Scientist: The target is acetate kinase from Neisseriales.

Target sequence: MVVCHLGSGASACAIESGKSVASSMGFSAVDGLMMGSRPGYIDPEVILYWQEHEGMGVKDVRRELYKNSGLLGVSGVSADMRELLASDLPEAREAVELFCYRAAREAASLAAAMRGLDGLVFTAGIGEHSAEVRARILQQLSWLGFDLDHAANLAHARRLTAAGSRLPAYVLPTDEEGEMARQAARLL

Starting binder: HMSKDELRALVELAQLIRFGDIDGVRDLKEDYPEFEHVQIVADAYLDSGGNIEVARKALHNVLKDYL

Predicted complex (target, then binder):
């Protein structure tokens, strides 16, 4: 199973026999999936470019990575997926597309780590409440055997895939406030 | 009691403290004067002269109902 936690922070993990065997989250809370203001995975040459060609110090680079990247950085207008999905701006569409693309790629990468995939789980605010984001991610993974039930998806049903789907997808609730508190505590 | 917005700010605050970014902590305080728990933890860090252990205790205390 791959669990996509799509909320205030975003991460994915591969779970076998109830234990995590791989994760998208790296050294810090900025690495991994694309987030509201944080980039997730980034080419390290970008950091060198900012320092060498833009004259940015470490504090400037850190601020750019933590506050001006991700959905906000790509769209130029918002870190909030709900606002981006409602926007007519091309930059908002690009940010949403990149977010879904990165999530789908990471899910496939984790499936490779497990040498297979038994299903997909969406959790957290975006994962639980955005039928459009779930649909876009599952459509990019349809070649794996996800057959989306569009009515179930729009209804935010626990099971999102048709009965004949080769791979199931689910929505599971999470305590997003508790997860953010634990993340803050782990950082110190 | 604590909003998601304040919890996000506490994550950001924890990151700034982890990297010893005293100016970033001051900036965050100015950005969120209404977030009482952010103010408590940031003041503990700043008033202690940047002591991470003092800040960690303050952070864990304001988060105790979640931990």
């Amino acid at each position: 199973m791959v669990v996509c936690h799509l909320g205030s922070g975003a991460s994915a993990c591969a779970i076998e026999s109830g234990k995590s065997v791989a994760s998208s989250m790296g050294f810090s809370a900025v690495d991994g999936l694309m987030m509201g203001s944080r980039p997730g995975y980034i080419d390290p040459e970008v950091i060198l470019y900012w320092q060498e060609h833009e004259g940015m110090g470490v504090k400037d680079v850190r601020r750019e990575l933590y506050k001006n990247s991700g959905l906000l950085g790509v769209s130029g207008v918002s870190a909030d997926m709900r606002e981006l999905l409602a926007s007519d701006l091309p930059e908002a569409r690009e940010a949403v597309e990149l977010f879904c693309y990165r999530a789908a790629r990471e899910a496939a990468s984790l499936a490779a780590a497990m040498r297979g995939l038994d299903g997909l789980v969406f959790t957290a605010g975006i994962g639980e409440h955005s039928a459009e984001v779930r649909a876009r991610i599952l459509q990019q993974l349809s070649w794996l055997g996800f057959d989306l039930d569009h009515a179930a998806n729009l209804a935010h049903a626990r099971r999102l895939t048709a009965a004949g789907s080769r791979l199931p997808a689910y929505v599971l609730p999470t305590d997003e406030e508790g997860e953010m508190a634990r993340q803050a505590a782990r950082l110190l | 009691h604590m909003s998601k917005d304040e919890l996000r700010a506490l994550v950001e605050l924890a990151q700034l403290i982890r990297f010893g970014d005293i100016d970033g902590v001051r900036d965050l305080k100015e950005d969120y004067p209404e977030f009482e728990h952010v103010q408590i933890v940031a003041d503990a860090y700043l008033d202690s002269g940047g002591n991470i252990e003092v800040a960690r205790k303050a952070l864990h205390n304001v988060l105790k109902d979640y931990l």

Colleague: Every structure and outcome here is a computational prediction, and none is an assay result.

Scientist: What does the first step, F19H, do?

Colleague: It leaves predicted binding about the same. Phe19, on the binder's first helix, rests against the target's Arg62, while the smaller, more polar histidine only grazes the target's Phe27. That contact seems dispensable, and the starting binder remains the parent sequence.

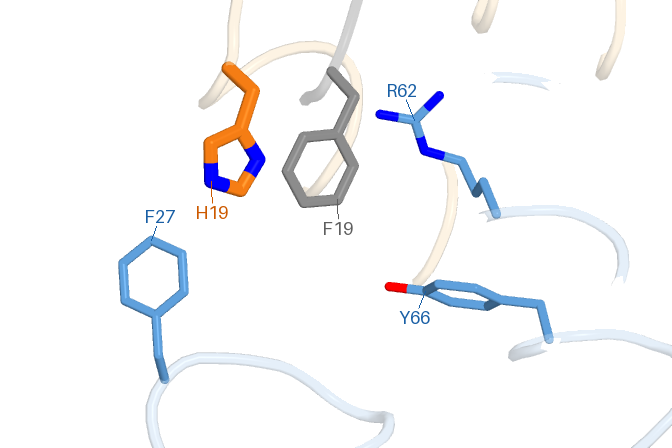
F19H near target Phe27, Arg62 and Tyr66, with the old side chain gray, the new one orange and target residues blue. Only one of the repeated predictions is pictured each time, with dashes for its possible hydrogen bonds; the text follows the consensus of the predictions, so the two can differ.

Scientist: And V11W/A55I/Y66V?

Colleague: That variant is less likely to bind, by the model, and is dropped. In the parent sequence, binder Val11 sits against target Met180, Gln183 and Ala184, binder Tyr66 covers target Glu177 and Ala181, and binder Ala55 skims target Leu188. The variant has no reliable placement, so crowding by tryptophan and loss of the tyrosine ring are only possible explanations.

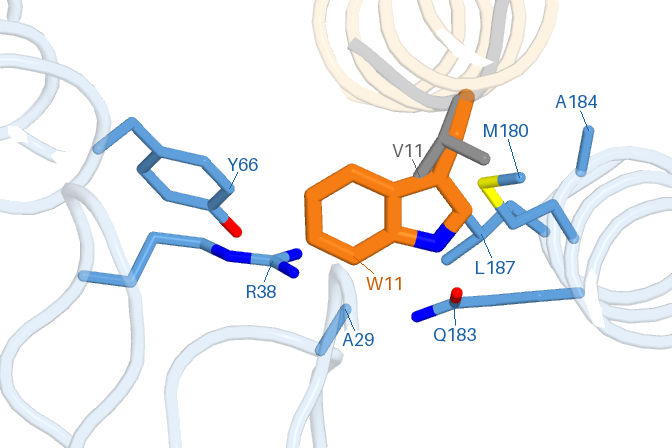
V11W, laid onto the earlier pose, with target Met180, Gln183 and Ala184.

Scientist: How does R8L fare?

Colleague: The model sees no real change, so it isn't kept. Binder Arg8 touches target Ser8, whereas leucine leans on Arg38 in a target loop. Swapping charge for a hydrophobic contact evidently gains little here.

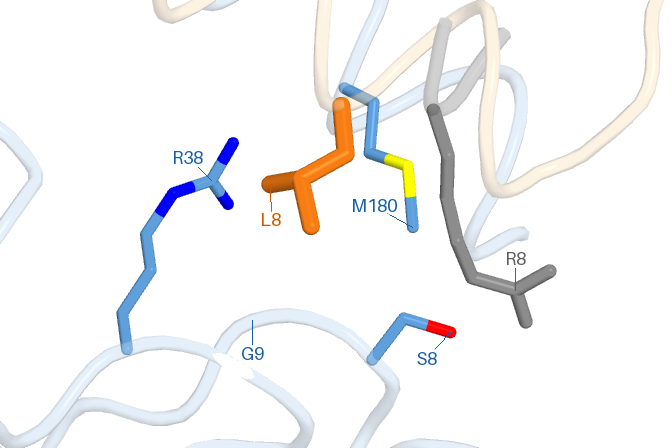
R8L with target Ser8, Gly9, Arg38 and Met180.

Scientist: What about K4R?

Colleague: Predicted stability holds level, and lysine stays. Near the start of the first helix, binder Lys4 forms a salt bridge with target Glu176 and lies against Glu177 and Met180. Arginine adds a bridge to Glu177, but either positive side chain appears to satisfy this acidic patch.

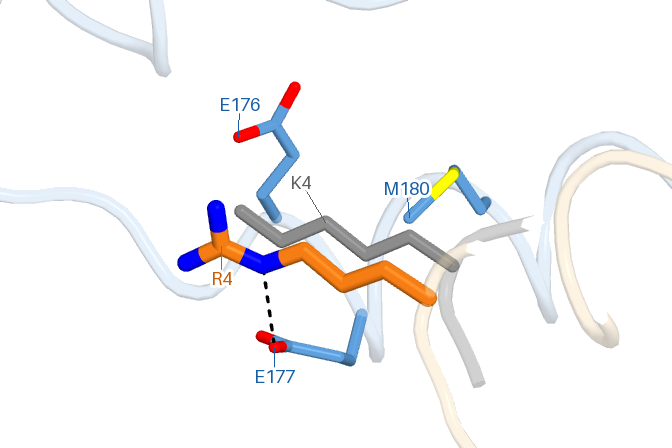
K4R with target Glu176, Glu177 and Met180.

Scientist: Next is I17M/L28Y/I52M.

Colleague: It is about as likely to bind, by the model, and the parent sequence stands. Binder position 17 still meets target Leu188, and position 52 still only brushes it. Tyr28, on the binder's second helix, reaches target Tyr66, but binder Glu12 loses its salt bridge to target Lys67. The gains and losses may cancel.

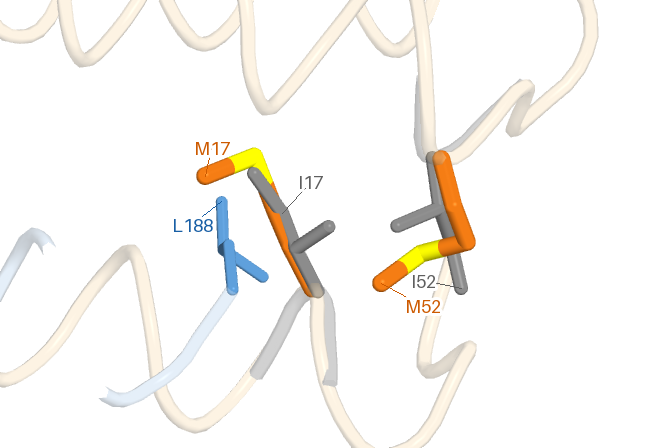
I17M/I52M near target Leu188, with the old binder laid onto the new pose.

Scientist: What happens with L10K?

Colleague: It is predicted to destabilize the complex severely and is discarded. Binder Leu10 hardly reaches target Ala184, and the variant has no trustworthy pose, so contacts don't explain this. Perhaps the leucine supports the binder's own core, where a charge would be costly.

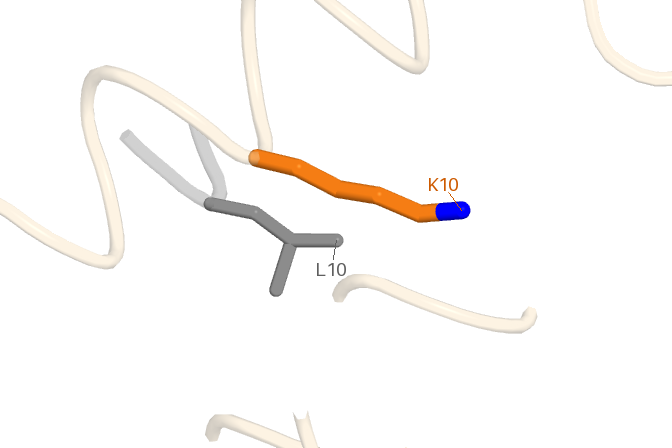
L10K, with no target residue close enough to draw.

Scientist: And Q15E/K57I/H60R?

Colleague: Predicted binding hardly moves, so none is retained. Binder Glu15 keeps the glutamine's contacts with target Tyr66 and Leu187 but loses Ala29. On the binder's fourth helix, position 57 makes no lasting target contact, and Arg60 hydrogen-bonds to the backbone of target Ala185, which histidine simply rested against. Meanwhile binder Arg18 loses its bond to the target's Leu187 backbone.

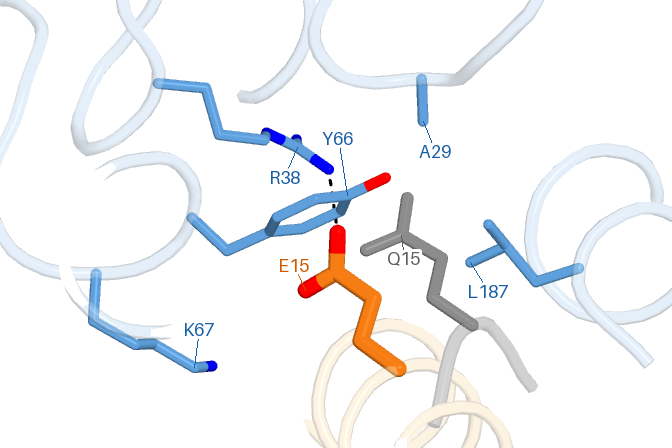
Q15E with target Ala29, Tyr66 and Leu187.

Scientist: How about V11I/E12D/D21A?

Colleague: Together they are predicted to stabilize the complex, and this becomes the parent sequence. Binder Ile11 meets the same target residues as valine, Met180, Gln183 and Ala184, and its extra carbon may fill the site better. The shorter binder Asp12 trades a salt bridge with target Lys67 for one with Arg38 and lies against target Tyr66. Ala21, in a binder loop, gives up only faint contacts. No single substitution can be credited, and binder Arg8 now sits close to the like-charged target Arg38.

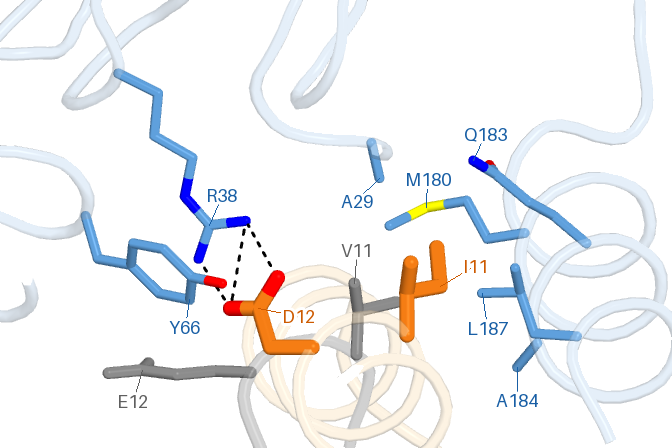
V11I/E12D with target Arg38, Tyr66, Met180, Gln183 and Ala184.

Scientist: What does A55V do on that background?

Colleague: Essentially nothing to predicted stability, so alanine stays. Valine, like alanine, only skims target Leu188, and binder His60 slips off target Ala185. The added bulk finds little to grip.

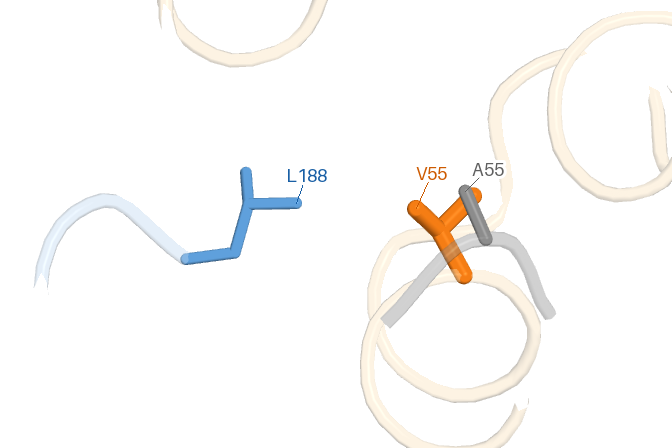
A55V near target Leu188.

Scientist: Then K4R/I11V/D12E?

Colleague: The model rates it less likely to bind, and it is set aside. Binder Arg4 again bridges both target glutamates, and Val11 keeps the isoleucine's partners, but Glu12 loses the salt bridge to target Arg38. Since K4R was neutral earlier, the reversions at 11 and 12 are the likelier cause.

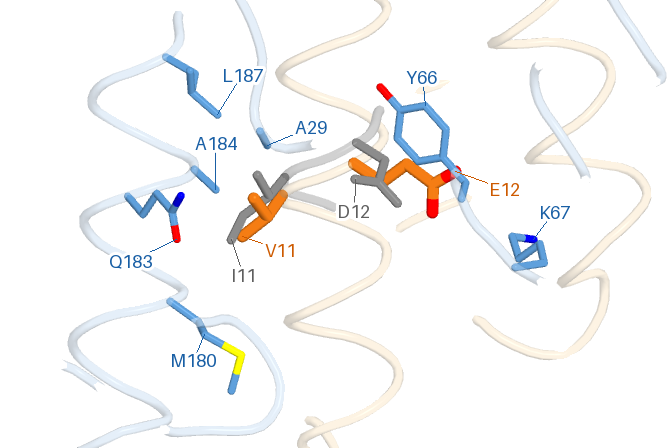
I11V/D12E with target Tyr66, Lys67, Met180, Gln183 and Ala184.

Scientist: What comes of R8S/Q15D/R56K?

Colleague: This one is more likely to bind, by the model, and takes over as the parent sequence. Binder Ser8 replaces a like-charge encounter with hydrogen bonds to target Arg38, from both side chain and backbone. Binder Asp15 keeps the hydrogen bonds to target Tyr66 and the Ala29 backbone, and now nestles against both. Binder Lys56 still touches target Leu188 but loses arginine's bond to its backbone. Turning repulsion into hydrogen bonding is a plausible reason, though the three substitutions aren't separated.

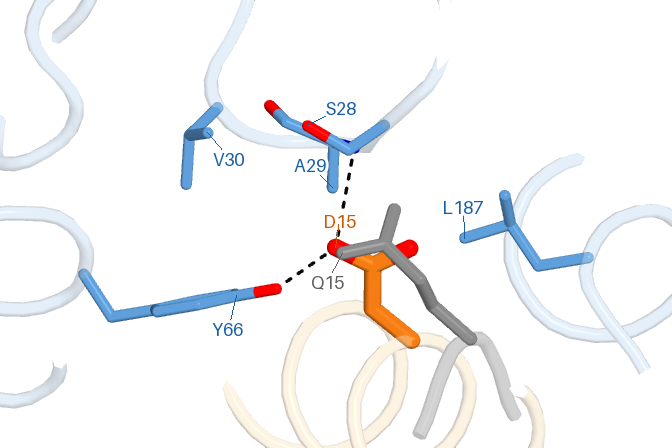
Q15D with target Ser28, Ala29 and Tyr66.

Scientist: And S8R/I11V/A21D?

Colleague: A large destabilization is predicted, so the parent sequence is unchanged. Binder Arg8 gives up serine's hydrogen bonds and puts positive charge back beside target Arg38. Val11 offers less bulk to the same target patch, and binder Asp15 and Leu16 lose their packing against target Tyr66. A new salt bridge from binder Asp21 to target Arg62 doesn't compensate.

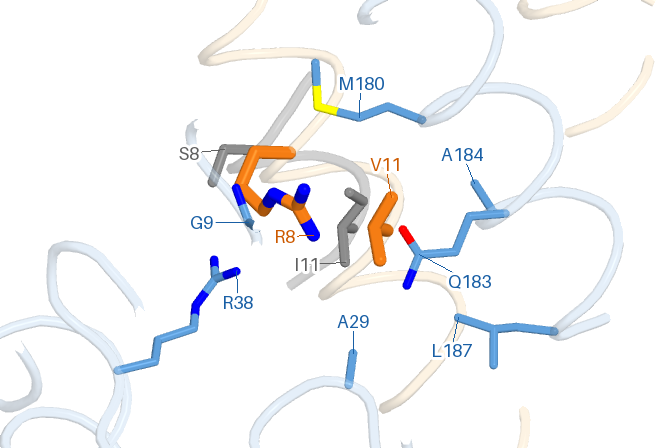
S8R/I11V with target Arg38, Met180, Gln183 and Ala184.

Scientist: Where does I11R/L16I/L63H land?

Colleague: It is far less likely to bind, by the model, and is rejected. Binder Arg11 hydrogen-bonds to target Gln183 but leaves Met180 and brings positive charge near Arg38. Binder Ile16 keeps target Arg62 but loses Tyr66, and binder His63 sets a polar ring against target Ala181 in place of leucine. Any of these could contribute.

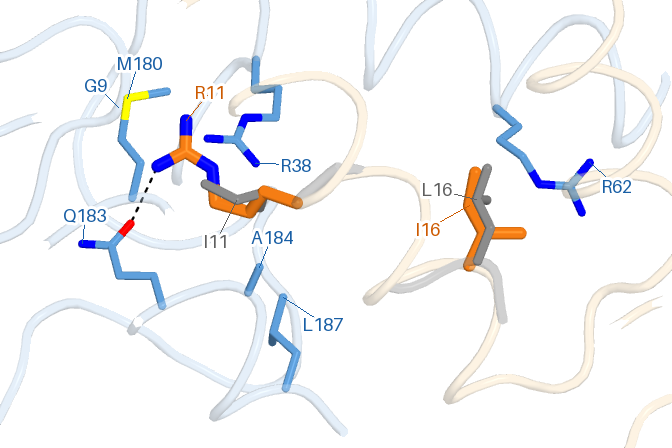
I11R/L16I with target Arg38, Arg62, Met180 and Gln183.

Scientist: What about A21D alone?

Colleague: It is predicted neither to stabilize nor to destabilize the complex, and alanine stays. Binder Asp21 gains the salt bridge to target Arg62, while binder Leu16 loses target Tyr66. This suggests that the large loss with S8R/I11V/A21D came mainly from positions 8 and 11.

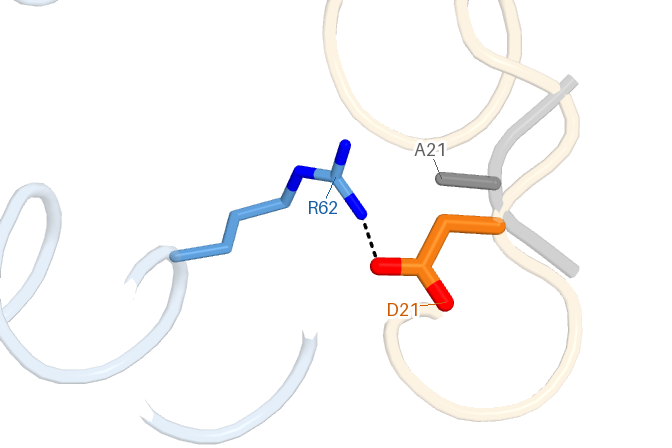
A21D with target Arg62.

Scientist: And A9N?

Colleague: It is predicted to stabilize the complex and is kept. Binder Ala9 has no lasting target contact, whereas asparagine is long and polar enough to hydrogen-bond to target Lys67. Binder Asp12 also gains a salt bridge to that lysine, as binder Asp31 loses one. The gain belongs to this substitution, probably through anchoring the lysine to the first helix.

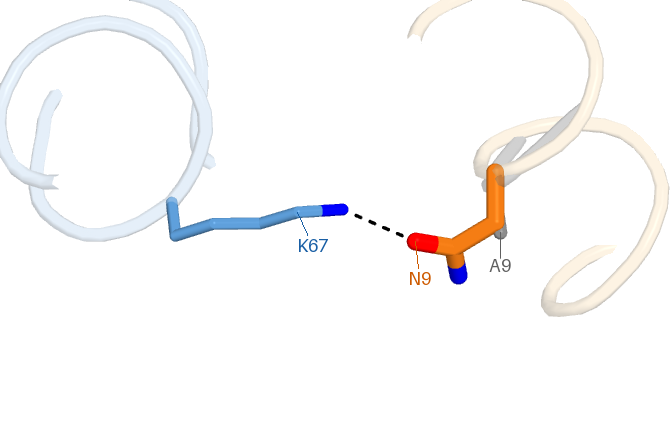
A9N with target Lys67.

Scientist: Which design is best overall?

Colleague: That last one, carrying R8S/A9N/V11I/E12D/Q15D/D21A/R56K. By the model it is far more likely to bind than the starting binder, and its interface is confidently predicted.

Final binder: HMSKDELSNLIDLADLIRFGAIDGVRDLKEDYPEFEHVQIVADAYLDSGGNIEVAKKALHNVLKDYL

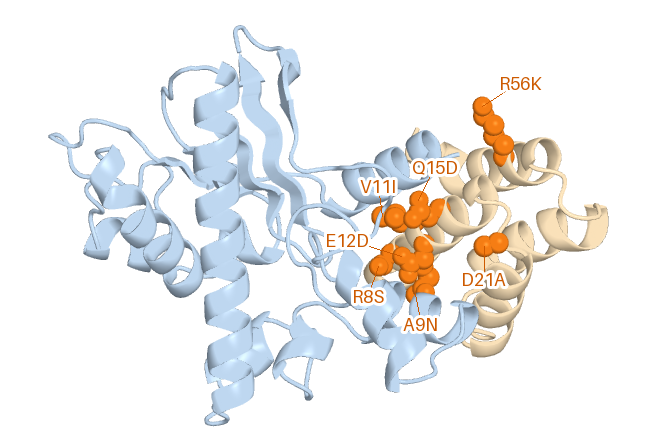
The final complex, with the target pale blue, the binder pale orange and side chains that differ from the start as orange spheres.

Scientist: So what does this target want from a binder?

Colleague: The predictions favor a largely hydrophobic face along the target helix that includes Met180, Ala181 and Ala184, and on to Leu188. The binder supplies it with Leu7, Ile11, Ala14 and Ile17 on its first helix and Leu59, Leu63 and Tyr66 on its fourth, with a positive residue at 4 for target Glu176.

Beside that face, the target's Arg38, Tyr66, Lys67 and Ala29 backbone suit short polar or acidic binder side chains: Ser8, Asn9, Asp12 and Asp15. Only Asn9 shows its benefit in isolation. Binder Leu16 adds packing against target Tyr66.

The predictions argue against lysine at binder position 10 and, less certainly, against positive charge near target Arg38 or very large residues at binder position 11. Extra salt bridges from binder positions 4 and 21 bring no predicted gain on their own.